Nanobody variants against a Drosophila MADF domain-containing protein

A phenylalanine sits on a strand of our target, a MADF domain-containing protein from Drosophila, in a site that also includes a helical patch of hydrophobic residues and arginines. The binder is a 121-residue nanobody. Every structure and binding verdict here comes from prediction, with nothing measured.

Target sequence: MSLDNHFHKVRHYYPGILTNVRHVLSSGKCTSPKHTMTLSQIRAGYRELTNERFPNMGDPRLELCFLLSAPYIACFANKHGTFHFYIVPHADN

Starting nanobody: QVQLVESGGGMVQPGGSLRLSCAASGFTFSSYIMSWVRRAPGKGPEWVSTIFDDGRVLSYADSVKGRFTISRDNAKNTLYLQMNSLKPEDTALYYCARTDVESDRLAFDHWGQGTQVTVSS

The predicted pose of the binder on its target:
Amino acid sequence: MSLDNHFHKVRHYYPGILTNVRHVLSSGKCTSPKHTMTLSQIRAGYRELTNERFPNMGDPRLELCFLLSAPYIACFANKHGTFHFYIVPHADN
Amino acid sequence: QVQLVESGGGMVQPGGSLRLSCAASGFTFSSYIMSWVRRAPGKGPEWVSTIFDDGRVLSYADSVKGRFTISRDNAKNTLYLQMNSLKPEDTALYYCARTDVESDRLAFDHWGQGTQVTVSS
Repeated sequence: MSLDNHFHKVRHYYPGILTNVRHVLSSGKCTSPKHTMTLSQIRAGYRELTNERFPNMGDPRLELCFLLSAPYIACFANKHGTFHFYIVPHADN
Repeated sequence: QVQLVESGGGMVQPGGSLRLSCAASGFTFSSYIMSWVRRAPGKGPEWVSTIFDDGRVLSYADSVKGRFTISRDNAKNTLYLQMNSLKPEDTALYYCARTDVESDRLAFDHWGQGTQVTVSS
């Protein structure tokens, strides 16, 4: 099964998952490389927003690739290798 | 047995270009995420860019965005870094690093000897 098919299934099983992450980042004003969240912060914000844990994919690489499948989510690693996420302008969805 | 050998460094004037290569052996290159990391004199390592095993680019350090392009050729087991519009602050030893994802960060489990890039007038 390709990664794209796997992520399509995740979005069907957890409708709104990426929209909720977008809201978490937006609520934190994470809209530029200077104002971001780590994955741990996203998980905490997701739980606060939804009262549910962010789904565990069993593989941190899959979790990273899944978040990046959203066209409005950008990511970089800092000098120590830690992932930082923020939202970018994109057509509405 | 894992080997990563960087090449293509040298001395260049500001505004110039260089293309770095990294020849990989001793592992299944096409199954690994790869990164470029650099170390300027007297400074610690600085992540430059990361490319997934399928060729998708994760991102670039802000200081090189728009000037550097990471790529790979899985058939040739080679990682590349095209560096354009070079600046003196790009002067560093550039390392090719085999990369994994651990929790919320990149992990570099092997790297080569590095190739020196020097940008000066």

Numbering runs sequentially along each chain, without an antibody scheme. Each variant makes two changes to the incumbent, the best nanobody so far.

Variant 1. Problem: Are R56I and L106W favourable for binding? Solution: No, the prediction is strongly unfavourable. In the incumbent, CDR2's R56 only grazes the target, while CDR3's L106 rests against target A77 and F83 and shares a backbone hydrogen bond with target G81. The variant has no reliable pose. Tryptophan may be too bulky here, though the two changes cannot be separated.

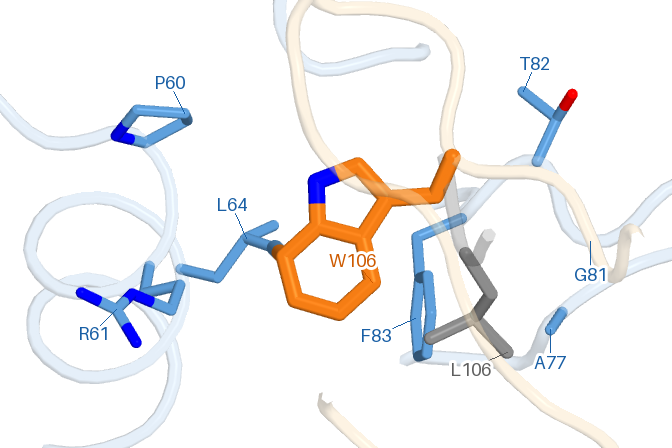
L106W near target A77, G81 and F83, with the old side chain gray, the new one orange and target residues blue. Throughout, dashed lines are the polar contacts of just the one model drawn; the text counts only contacts that most of the models share.

Variant 2. Problem: Suppose we introduce D53A and L106G. What happens to binding? Solution: Predicted binding decreases sharply, with no convincing placement. Alanine cannot make the salt bridge from CDR2's D53 to target R61, and glycine has no side chain to lay against target A77 and F83. Either loss could matter.

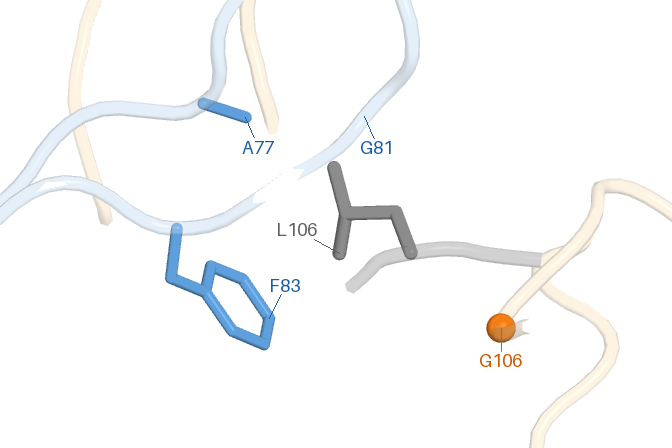
L106G overlaid on the incumbent's pose, beside target A77, G81 and F83.

Variant 3. Problem: Are I33D and D104V gain-of-affinity changes? Solution: No, they greatly reduce predicted affinity. CDR1's I33 lies against target R61, and CDR3's D104 bonds backbone to backbone with target F83. Valine's branched side chain might strain that pairing, but there is no dependable structure to check.

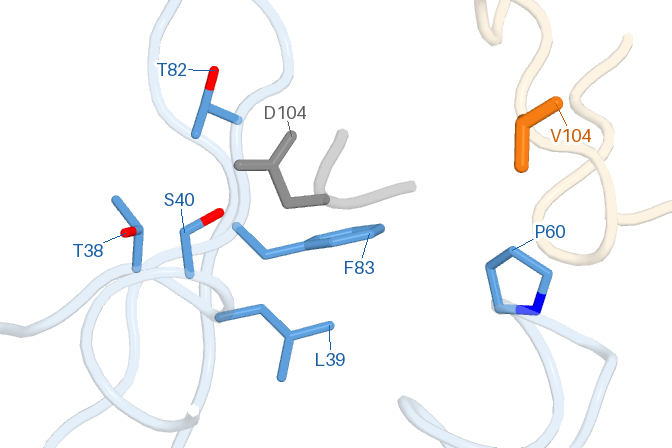
D104V on the incumbent's pose, near target S40, T82 and F83.

Variant 4. Problem: What happens if we go with D104M and R105T? Solution: Modelled binding gets much weaker, and the pose becomes uncertain. These CDR3 neighbours originally run along a target strand, D104 bonding to its F83 and R105 leaning on its T82. Replacing both may disturb the loop's fit.

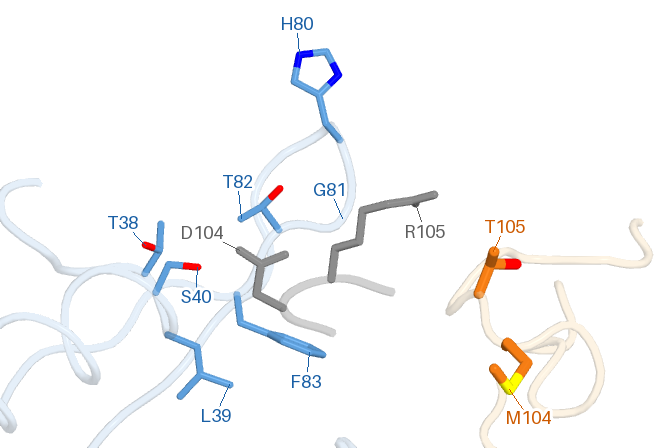
D104M and R105T on the incumbent's pose, along target G81, T82 and F83.

Variant 5. Problem: Would F52V with D53R be favourable? Solution: No, it is predicted to be highly unfavourable, with no trustworthy pose. In CDR2, F52 covers target L64, C65 and L68, while D53 pairs with target R61. Valine probably covers less of that helix, and arginine would bring two positive charges together.

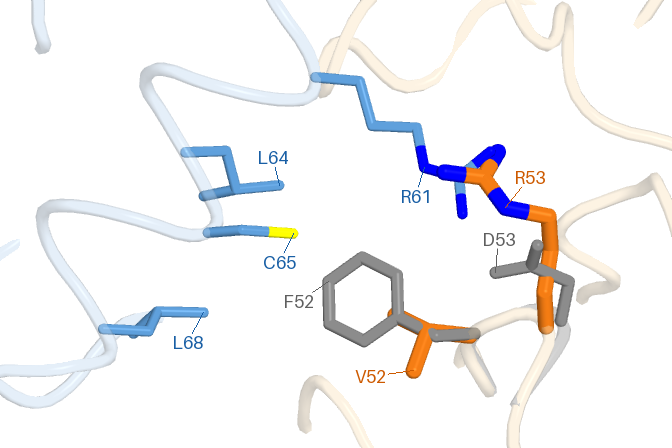
F52V and D53R on the incumbent's pose, facing target R61, L64, C65 and L68.

Variant 6. Problem: If we introduce V101W and L106A, how does binding respond? Solution: Computed binding decreases steeply, and no clear pose emerges. CDR3's V101 nestles among target P60, R61, L64 and F83, and binder L106 touches the same phenylalanine. Tryptophan may crowd the first spot while alanine underfills the second.

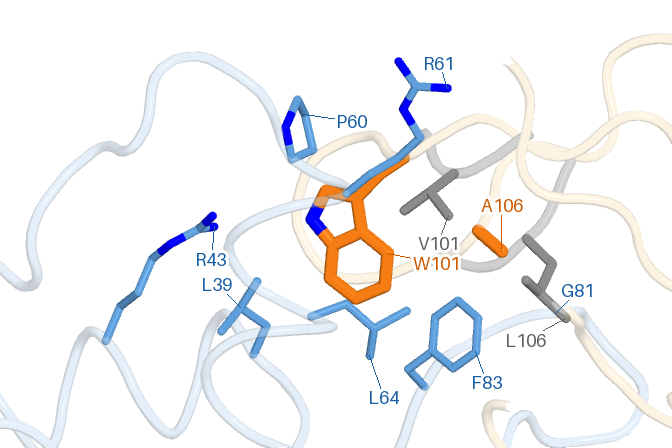
V101W and L106A among target P60, R61, L64 and F83.

Variant 7. Problem: Do R56T and V101Q raise affinity? Solution: No, expected affinity falls a long way. Binder R56 has little contact to lose, so suspicion falls on putting polar glutamine in valine's largely hydrophobic surroundings. With paired changes and no reliable pose, that remains an inference.

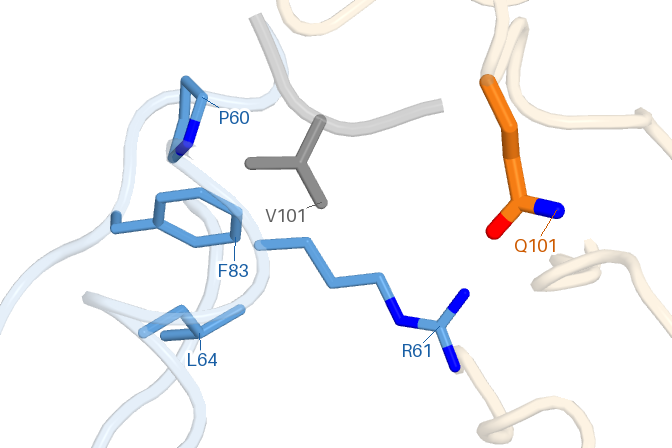
V101Q on the incumbent's pose, among target P60, R61, L64 and F83.

Variant 8. Problem: What happens to binding with S59M and D104F? Solution: It gets far weaker in the prediction, which cannot place the nanobody with confidence. CDR2's S59 touches target F76 and hydrogen-bonds to the backbone of target C75. Methionine lacks serine's hydroxyl, and a ring at binder position 104 may hinder backbone pairing with target F83.

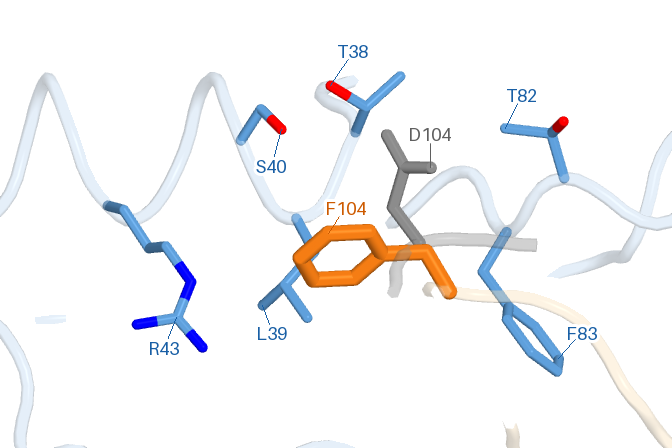
D104F near target L39, S40, R43 and F83.

Variant 9. Problem: Are D53W and L106M favourable changes? Solution: They are predicted to be about neutral, so the incumbent stays. Binder W53 trades the salt bridge for contact with target L3 and C65. Binder M106 keeps the bond to target G81 and packs against G81 and F83, leaving A77. Elsewhere, binder D104 gains hydrogen bonds to target S40, while framework W47 leaves target F76 and A77. The salt bridge appears replaceable, and methionine seems a fair substitute for leucine.

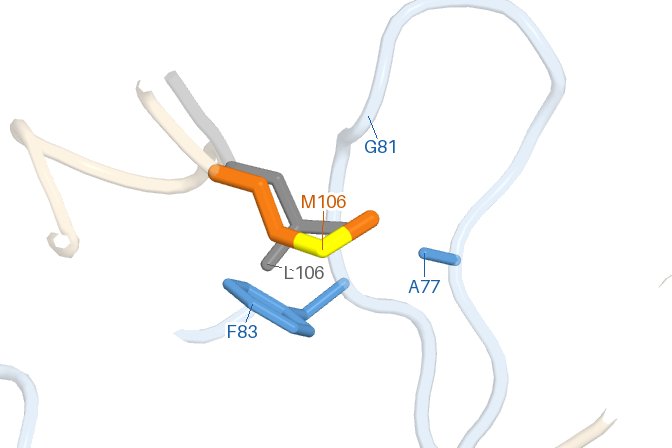
L106M beside target A77, G81 and F83.

Variant 10. Problem: Say we introduce R56F and R105L. What does binding do? Solution: Predicted binding decreases greatly, leaving no credible pose. Binder R56 skims target L3 and C65, and binder R105 rests on target T82. Both become hydrophobic, but these modest contacts do not explain so large a fall.

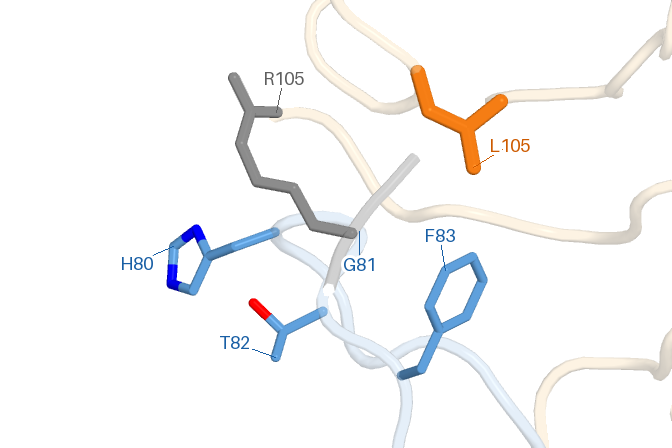
R105L on the incumbent's pose, near target H80, G81, T82 and F83.

Variant 11. Problem: Are D104G and R105K gain-of-affinity changes? Solution: Yes, predicted affinity improves, and this becomes the incumbent. Binder G104 keeps the backbone bond to target F83, while K105 only brushes the strand where arginine rested. Binder F52 also loses target L68. The contacts alone do not explain the gain, though glycine's flexibility may let CDR3 meet the strand with less strain.

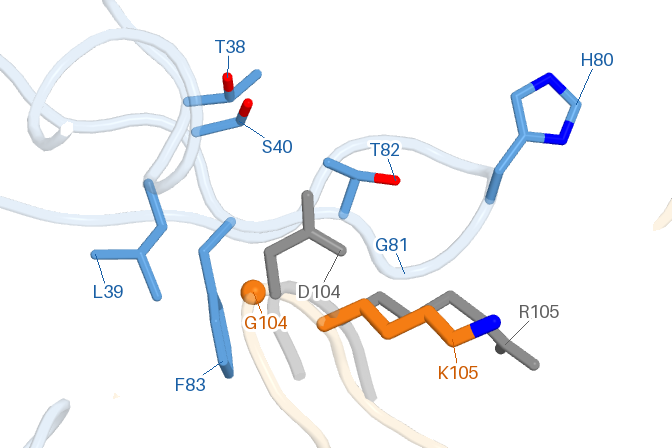
D104G and R105K beside target G81, T82 and F83.

Variant 12. Problem: What happens if we go with E102N and G104A? Solution: Modelled binding gets much weaker, with no dependable pose. CDR3's E102 lightly touches target P60 and F83, and G104 supplies the backbone bond. Even a methyl group at 104 may be unwelcome in this loop, although losing the charge at 102 could also be responsible.

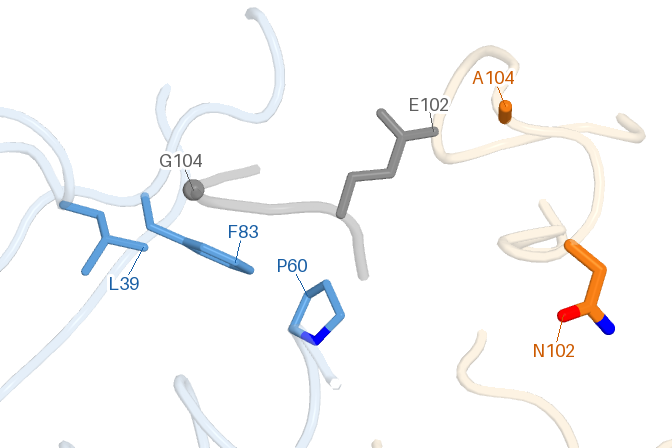
G104A and E102N on the incumbent's pose, near target L39, P60 and F83.

Variant 13. Problem: Is D53Q with S59M favourable? Solution: No, the computed result is very unfavourable and the placement uncertain. Glutamine removes the charge pairing with target R61, and methionine may forfeit the hydrogen bond to target C75. S59M now features in two steep losses, which suggests that a small polar residue suits that spot.

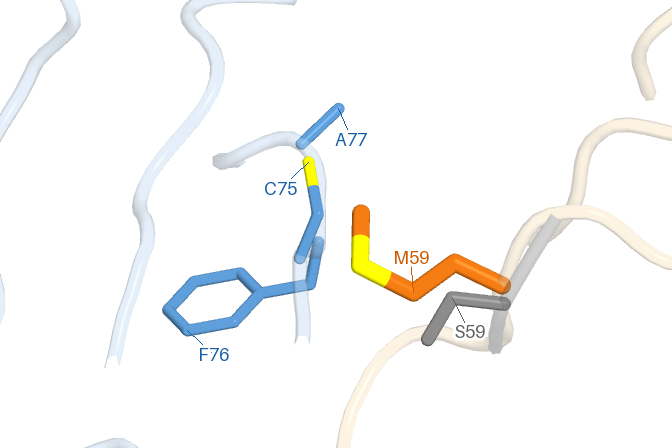
S59M on the incumbent's pose, beside target C75, F76 and A77.

Variant 14. Problem: Suppose we introduce I33W and F108V. What happens to binding? Solution: Predicted binding increases, and both changes join D104G and R105K in the incumbent. Where binder I33 touches only target R61, W33 also reaches L64 and C65. The pose shifts: framework W47 moves from target F76 and A77 to K79 and H80, gaining a backbone bond with K79, and binder D53 loses its salt bridge. Broader coverage of the helix plausibly helps. CDR3 position 108 makes no steady target contact before or after, but could contribute indirectly.

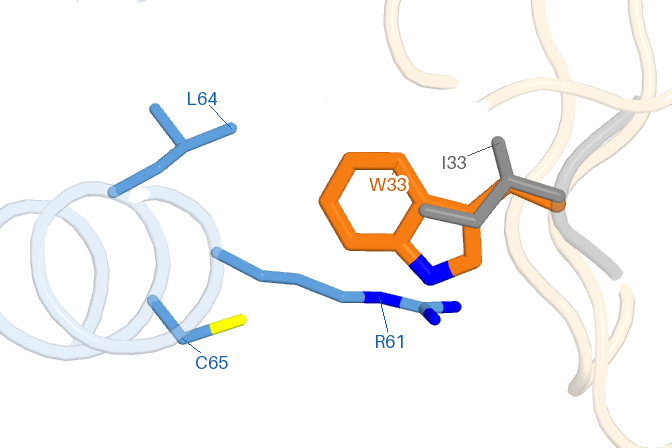
I33W against target R61, L64 and C65.

Variant 15. Problem: Do V101I and G104W raise affinity? Solution: No, they sharply reduce predicted affinity. Binder I101 keeps valine's contacts with target P60, R61 and F83. Binder W104 reaches target L39, R43, P60 and E63 but loses the backbone bond to F83, and binder S103 loses its hydrogen bond to target R43. The added packing apparently cannot repay those bonds.

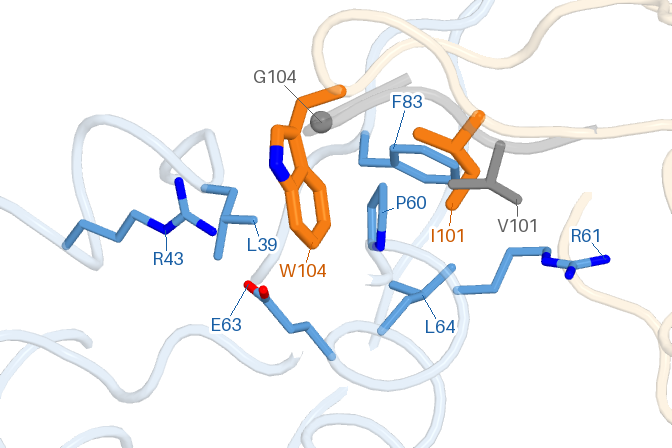
G104W and V101I among target L39, R43, P60, E63 and F83.

Variant 16. Problem: What happens to binding with G104F and L106T? Solution: It is expected to get far weaker, and no reliable pose remains. These two binder positions hold the backbone bonds to target F83 and G81. Phenylalanine may distort the loop, while the shorter, polar threonine probably covers target A77 and F83 poorly.

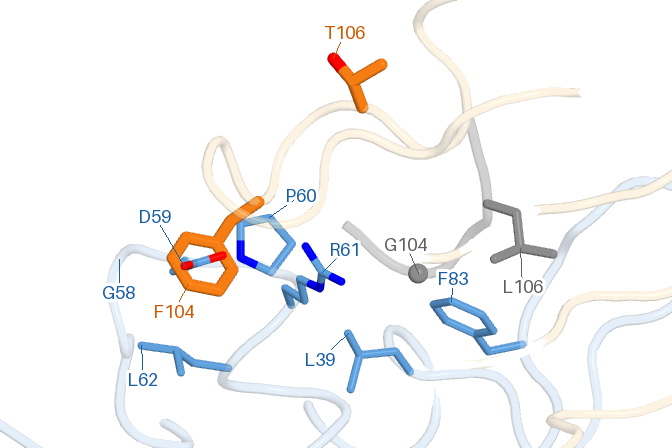
G104F and L106T on the incumbent's pose, near target L39, P60, R61 and F83.

Variant 17. Problem: Are S31W and S103E favourable? Solution: The prediction is roughly neutral, so the incumbent stays. CDR1 position 31 only grazes target R61 with either side chain. In CDR3, E103 turns serine's hydrogen bond with target R43 into a salt bridge, but also sits near the negative charge of target E63. Attraction and repulsion may cancel.

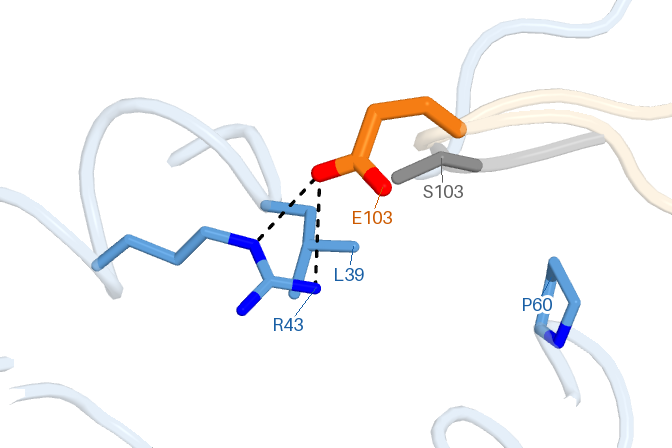
S103E near target L39, R43 and P60.

The best design overall is variant 14, carrying I33W, D104G, R105K and F108V. Its predicted binding is far better than the starting nanobody's, although confidence in its interface is only moderate.

Final nanobody: QVQLVESGGGMVQPGGSLRLSCAASGFTFSSYWMSWVRRAPGKGPEWVSTIFDDGRVLSYADSVKGRFTISRDNAKNTLYLQMNSLKPEDTALYYCARTDVESGKLAVDHWGQGTQVTVSS

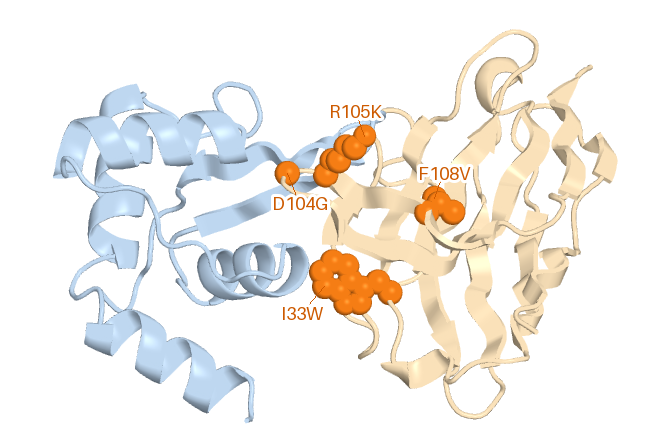
The final complex, with the target pale blue, the binder pale orange and side chains that differ from the start as orange spheres.

So what does this target want? The predictions favour a CDR3 that pairs its backbone with target G81 and F83, with medium-sized hydrophobic side chains at binder positions 101 and 106 against the phenylalanine. The best loop has glycine at 104, introduced together with lysine at 105, and a serine at 103 that hydrogen-bonds to target R43.

Beyond that loop, the favoured design lays a broad aromatic at position 33 across target R61, L64 and C65. Its small, polar S59 touches target F76 and bonds to the backbone of A77, while framework E46 and W47 meet the target loop at K79.

The predictions argue against bulk at binder position 104, very large or polar residues at 101 and 106, tiny ones at 106, and methionine at 59. Because the changes come in pairs, each preference is an inference, but together they favour preserving CDR3's backbone bonds and adding packing only where it leaves them intact.